Researcher: An isoleucine on a short helix sits at the heart of this site on an MD-2-related lipid-recognition domain-containing protein from Tenebrionidae. Facing it is a 70-residue minibinder.

The target is: MFSKDATALVALLLVIFIRPSKACNGYTLKVNRVKNCIENSVIKVENGDASLDKDCNLILKGCLNFPKGFKTAKGKYVLKKAPMPPMDGELDFCDAVSGLDDPQIVNVAKMYNMPSKCPIPPGKACGDPNKKISISKFKNQLGIAAGTIDLKLDVDHDTGKTCIDINLTLSKARARG

The starting binder is: SKLEKLKEKFKKYFGGGDFSFFFMFFKLLENLEDQGIDVNDFPMDEIDFENMTLEDWEKFLDDFFDFLEQ

Structure prediction before any mutation:
Amino acid sequence: MFSKDATALVALLLVIFIRPSKACNGYTLKVNRVKNCIENSVIKVENGDASLDKDCNLILKGCLNFPKGFKTAKGKYVLKKAPMPPMDGELDFCDAVSGLDDPQIVNVAKMYNMPSKCPIPPGKACGDPNKKISISKFKNQLGIAAGTIDLKLDVDHDTGKTCIDINLTLSKARARG
Amino acid sequence: SKLEKLKEKFKKYFGGGDFSFFFMFFKLLENLEDQGIDVNDFPMDEIDFENMTLEDWEKFLDDFFDFLEQ
């Protein structure tokens, strides 16, 4: 049995070394859920996750499995973030103009080592920890996205449908000090 | 509604489109930086966004667009 002094010292050292995850400008990204919402999704997410590091790099993890590939990808999304009412929109992931001009789509493809142009052949692509994207230019505006975001993405393909349900939280975890 | 008025202000600055508020806002920030406008001159890092009401968001956007108009 450890002495009271040794036990207190160990507890104090654990408190000192137990820190919140490193955060971009005080903000921590937590992925609460990434789920395929249909059984035969054309794009299947496997072990989906994401994080921000202390240098404000976005890192995507997990794999995208697309065993049939696709030539078309017309998506609809619903985004929910309190206190705003639900917001919806449409994206064509295979439109050369919107795909090439939308840095979010290009960045996601790069992070997975996935082709960024359709047609997408059958395959599997996984997150590469060496392919991170800096968002440090927005570090002072991250609060705008703070809170819990629910995003549902429904995509129509020539080879079937994709449905992905994402829930994530961006929060400022730490008082200054 | 007040949210519809805020969407109209976003359409004014982006020339239209039916994008979500948050995607439009970060797209606006990127365009302002490309035009050489330093968005850090409008301080946001002290704002408690996680606890803002819809009315607080409306005031924030009004203040931000006033900053953009000088």

Modeller: That is target I144, which meets binder F22, F25, F26, M44, F49, W57 and F60. Every structure and outcome here is computed rather than measured. Each round mutates the best binder so far, the reference, and is judged against it.

Researcher: What does K27H/E30D do?

Modeller: Predicted stability hardly changes, so the reference stays. In helix 2, H27 gives up a faint contact with target D101. D30 forms a salt bridge with target K137 and rests on target F138, but also approaches the target's acidic D102, so attraction and repulsion may cancel.

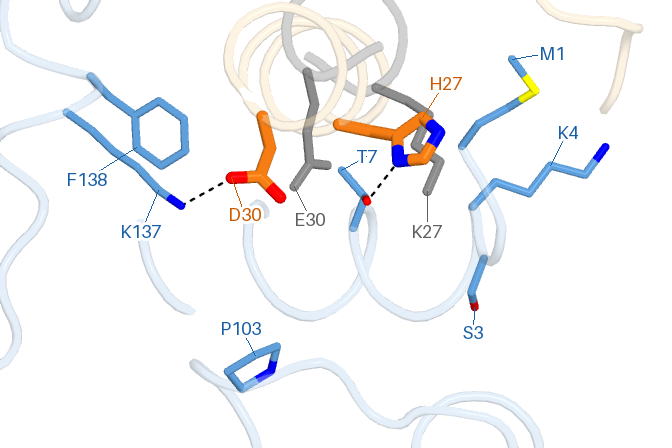
E30D and K27H, with old side chains in gray, new ones in orange, and target residues, including P103, K137 and F138, in blue. Here and below, any dashes link polar atoms that lie close in one sampled model; a bond that most other predictions lack is treated as absent in the text.

Researcher: And F26G/M44H?

Modeller: The pair is computed to be unfavorable and is dropped. F26 in helix 2 lies against target F138, Q141, I144 and A145, and loop residue M44 against target Q141 and I144. The mutant cannot be placed reliably, so lost hydrophobic cover is only a plausible cause.

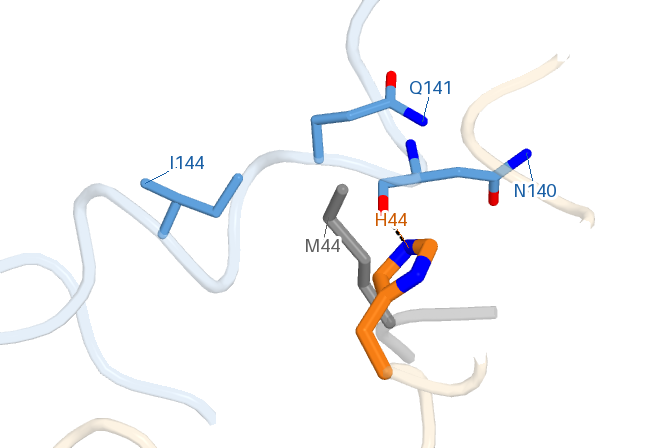
M44H beside target N140, Q141 and I144.

Researcher: How about D18A/L54M?

Modeller: The prediction is neutral, and neither is kept. A18 removes a loop charge close to the similarly negative target D88, while M54 in helix 3 meets target M84 as leucine does. That repulsion seems to cost little.

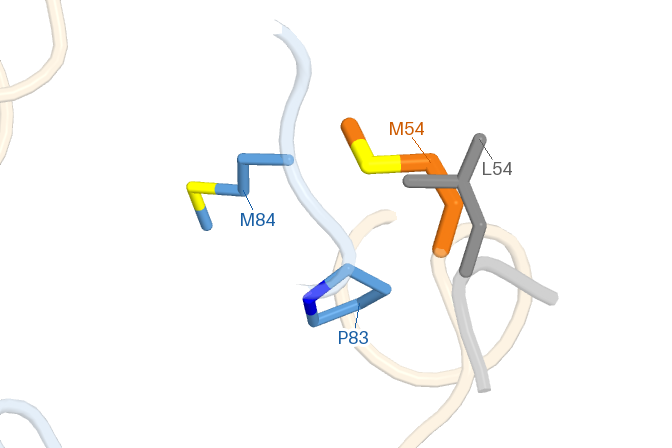
L54M with target P83 and M84.

Researcher: What comes of N40D/E46S?

Modeller: Computed stability stays level, leaving the reference in place. In the binder's loop, aspartate preserves asparagine's hydrogen bonds to target N140 and Q141, and position 46 has no lasting partner either way.

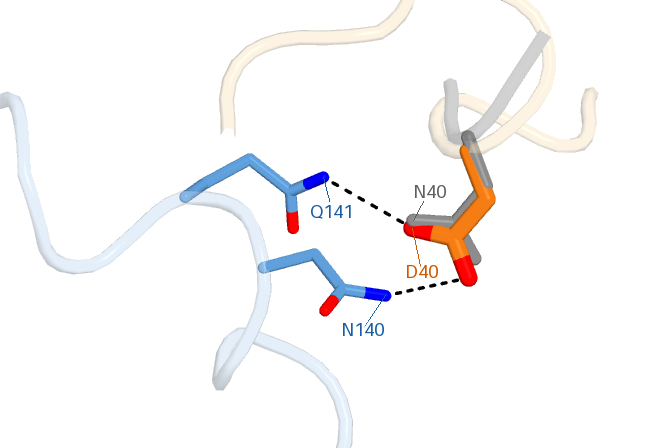
N40D next to target N140 and Q141.

Researcher: And M52L alone?

Modeller: It makes no clear predicted difference and is set aside. Either side chain at this loop position only grazes target P83.

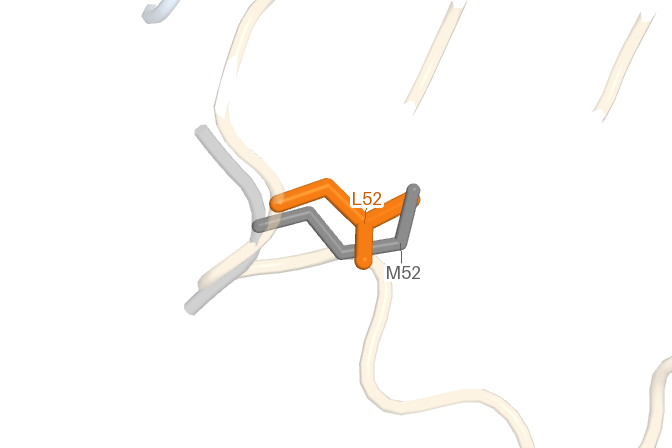
M52L, with no target residue near enough to be drawn.

Researcher: What about K27H/M52W?

Modeller: This round is predicted to destabilize the complex and is discarded. K27 and M52 only brush target D101 and P83, respectively, and the mutant has no trustworthy bound arrangement to explain the loss. Since K27H is tolerated alongside E30D, the bulky tryptophan is the likelier suspect.

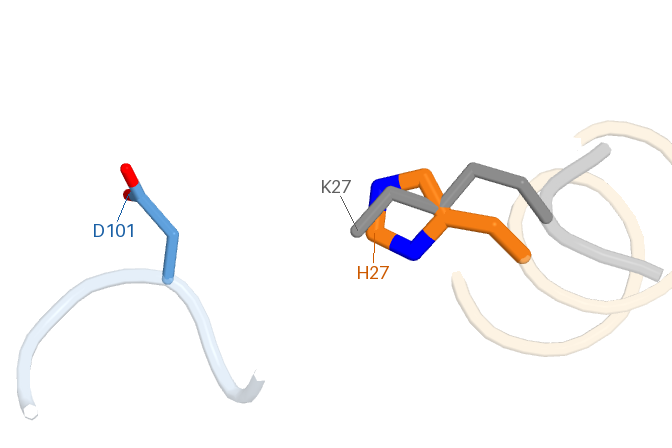
K27H near target D101.

Researcher: How does M44F fare?

Modeller: It is predicted to stabilize the complex and becomes the reference. Phenylalanine keeps methionine's partners, target Q141 and I144. Its broad, rigid ring probably fills the space beside them more snugly than a flexible chain.

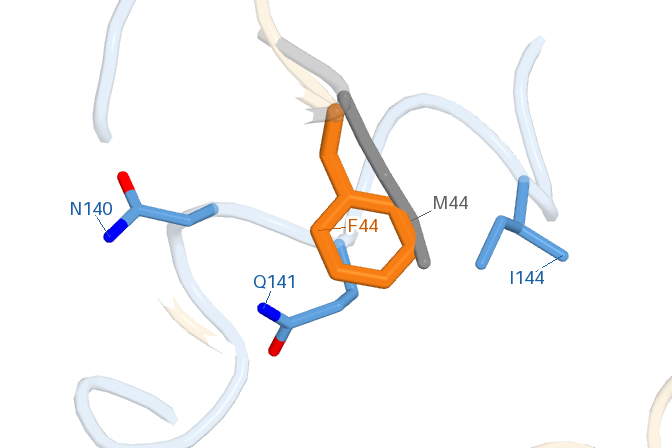
M44F beside target N140, Q141 and I144.

Researcher: What does F14L/G15K do?

Modeller: Together these helix 1 mutations are computed to be favorable, and both carry forward. L14 still meets target M84, and K15 just reaches target P85. Elsewhere, binder F19 takes over target L79 from binder F22, and binder L29 leaves target F138. The gain may reflect repacking, but neither mutation can be credited alone.

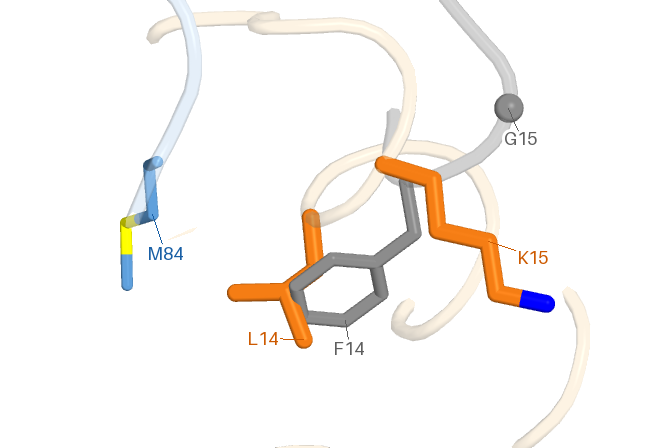
F14L and G15K with target M84.

Researcher: And L14F/F22V?

Modeller: It is computed to be strongly unfavorable, so the reference holds. Position 14 touches target M84 either way. In helix 2, F22 spans target K81, M84, M87 and I144, whereas valine reaches only target K81 and A145. Losing that bridge between hydrophobic patches likely hurts, although reverting position 14 may contribute.

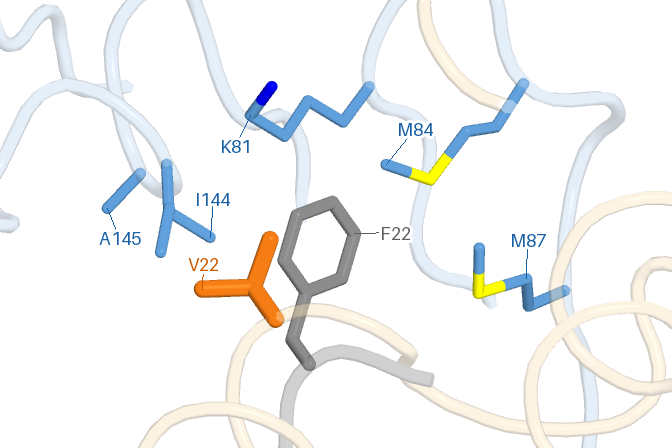
F22V among target K81, M84, M87, I144 and A145.

Researcher: What happens with F25V/L29P?

Modeller: These are predicted to destabilize the complex severely and are rejected. V25 retains target I144, but P29 nearly loses target Q141. Binder F26 and F44 both come off target I144, and binder N40 loses its hydrogen bond to target Q141. Proline lacks a backbone amide hydrogen and may distort helix 2, while the smaller valine may leave a gap.

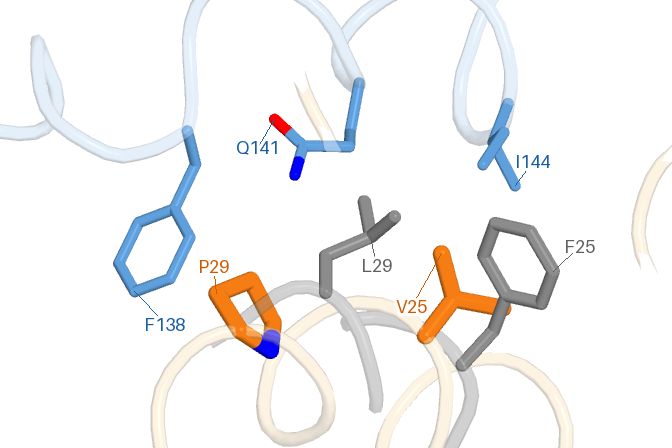
L29P and F25V facing target F138, Q141 and I144.

Researcher: How about F22Y/E33M?

Modeller: The reference takes on both, as the pair is predicted to stabilize the complex. Y22 keeps a ring against target K81, M84 and I144, gives up target M87, and adds a hydrogen bond to that lysine. Further along helix 2, E33 has no stable partner, but methionine settles on target K137 and F138, and binder E30 also gains target F138. Either the polar bond or the wider nonpolar contact could be responsible.

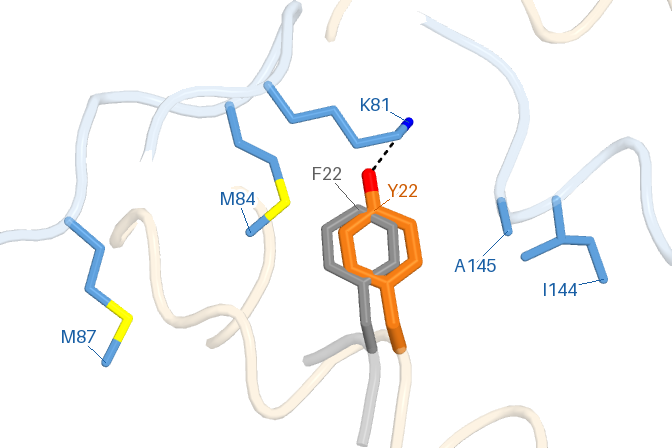
F22Y among target K81, M84, M87, I144 and A145.

Researcher: What is the result of G17F/L54Y?

Modeller: The combination is computed to be unfavorable and goes no further. F17 presses on target M84, P85 and M87, which the loop glycine only skims, while Y54 keeps target M84 but loses target P83. Binder L14 and Y22 lose target M84, and Y22's hydrogen bond disappears. The added bulk may displace useful neighbours.

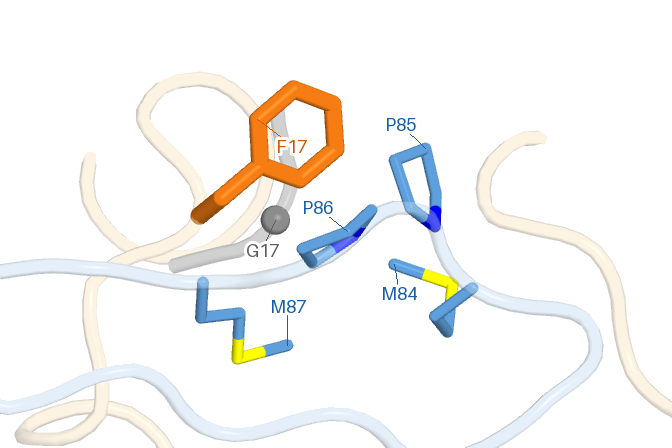
G17F by target M84, P85, P86 and M87.

Researcher: And D41A/D45E?

Modeller: Predicted binding is much the same, so neither is adopted. Loop position 41 has no consistent target contact. The longer E45 hydrogen-bonds to target N25 and leans on target N140, but such peripheral polar contacts may gain little over contact with water.

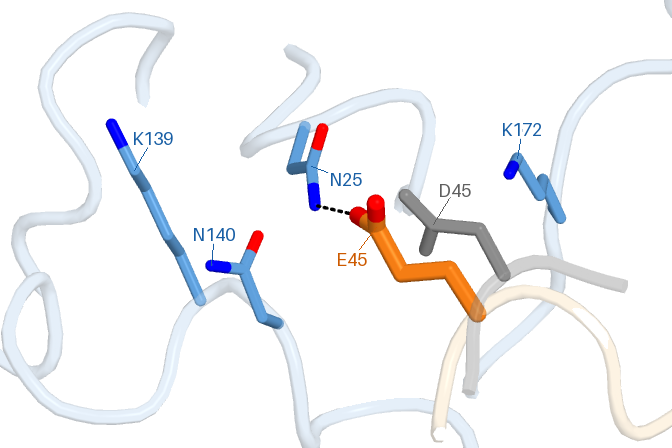
D45E with target N25, K139, N140 and K172.

Researcher: What does G16S/V39I give?

Modeller: A computed tie, with the reference retained. S16 at the end of helix 1 lightly touches target P85, and loop residue I39 meets target Q141 more fully than valine. Both additions seem too minor to matter.

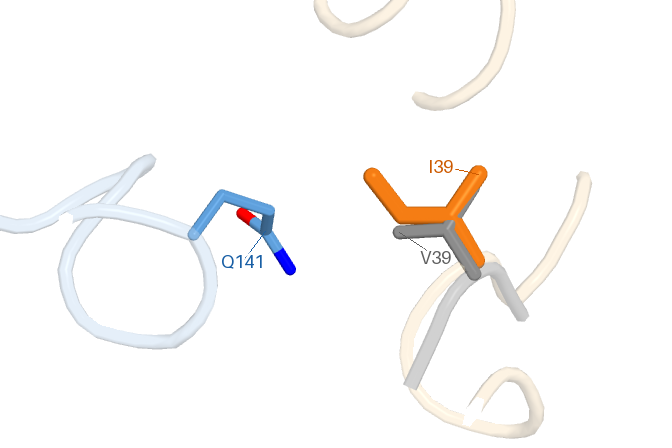
V39I beside target Q141.

Researcher: How does F26D/F49T fare?

Modeller: It is predicted to destabilize the complex greatly and is not kept. D26 retains target F138 and Q141 but loses target I144 and A145. In the loop, T49 hydrogen-bonds to the backbone of target G143, yet also loses target I144. That bond probably cannot repay removing both rings and placing a charge against a hydrophobic surface.

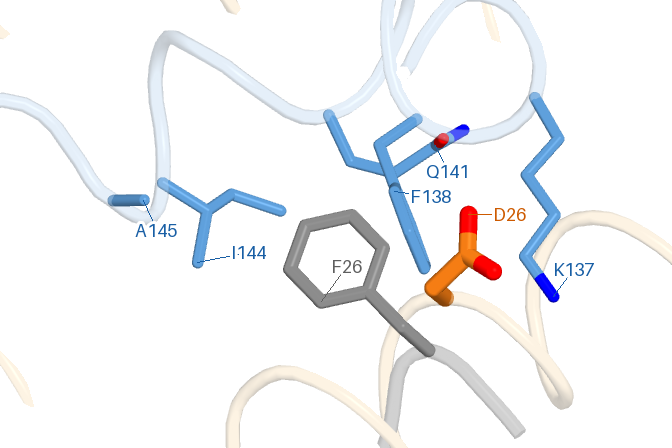
F26D facing target K137, F138, Q141, I144 and A145.

Researcher: What about Y13M/G17I?

Modeller: This pair is computed to be unfavorable, so the reference stands. M13 in helix 1 loses tyrosine's glancing contact with target M84, while I17 lies on target P85 and M87. Binder L14 leaves target M84, and binder Y22 parts from target K81, hydrogen bond included. The resemblance to the G17F round suggests that position 17 needs glycine's small size or flexibility, though neither round isolates it.

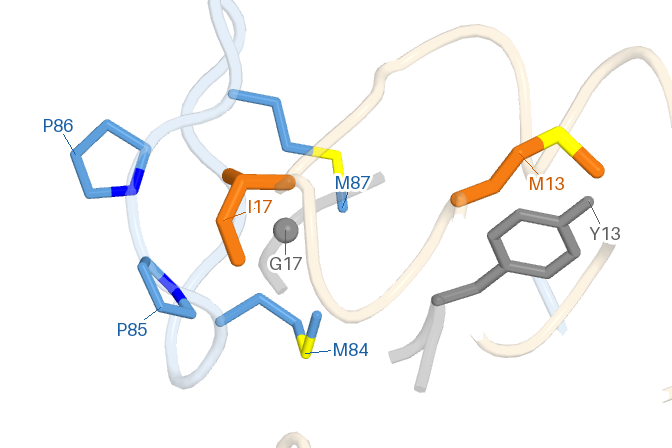
G17I and Y13M near target M84, P85, P86 and M87.

Researcher: Which design is best overall?

Modeller: The one carrying F14L/G15K/F22Y/E33M/M44F. It is computed to be far more favorable than the start, with a confidently predicted interface.

Its sequence is: SKLEKLKEKFKKYLKGGDFSFYFMFFKLLENLMDQGIDVNDFPFDEIDFENMTLEDWEKFLDDFFDFLEQ

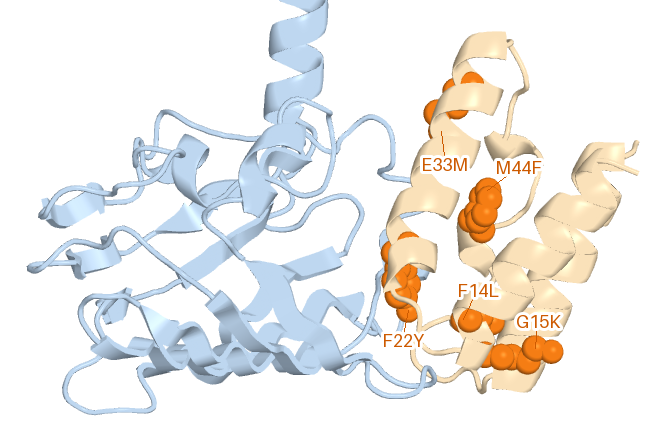
The whole final complex, with the target in pale blue, the binder in pale orange, and side chains that differ from the start as orange spheres.

Researcher: So what does this target want from a binder?

Modeller: The predictions favor aromatic rings around target I144, supplied by binder Y22, F25, F26, F44, F49, W57 and F60. Only F44's benefit is shown in isolation. On one flank, they favor hydrophobic binder L14, F19 and L54 against target M84, with binder Y22 hydrogen-bonding to target K81. On the other, nonpolar binder L29 and M33 cover target F138, acidic binder E30 pairs with target K137, and polar binder N40 hydrogen-bonds to target Q141.

Judging from paired mutations, they disfavor small or polar replacements for the central rings, proline within helix 2, and bulk at binder position 17 or, possibly, 52. Extra polar contacts at the rim bring little predicted benefit, so preserving the hydrophobic enclosure of target I144 comes first.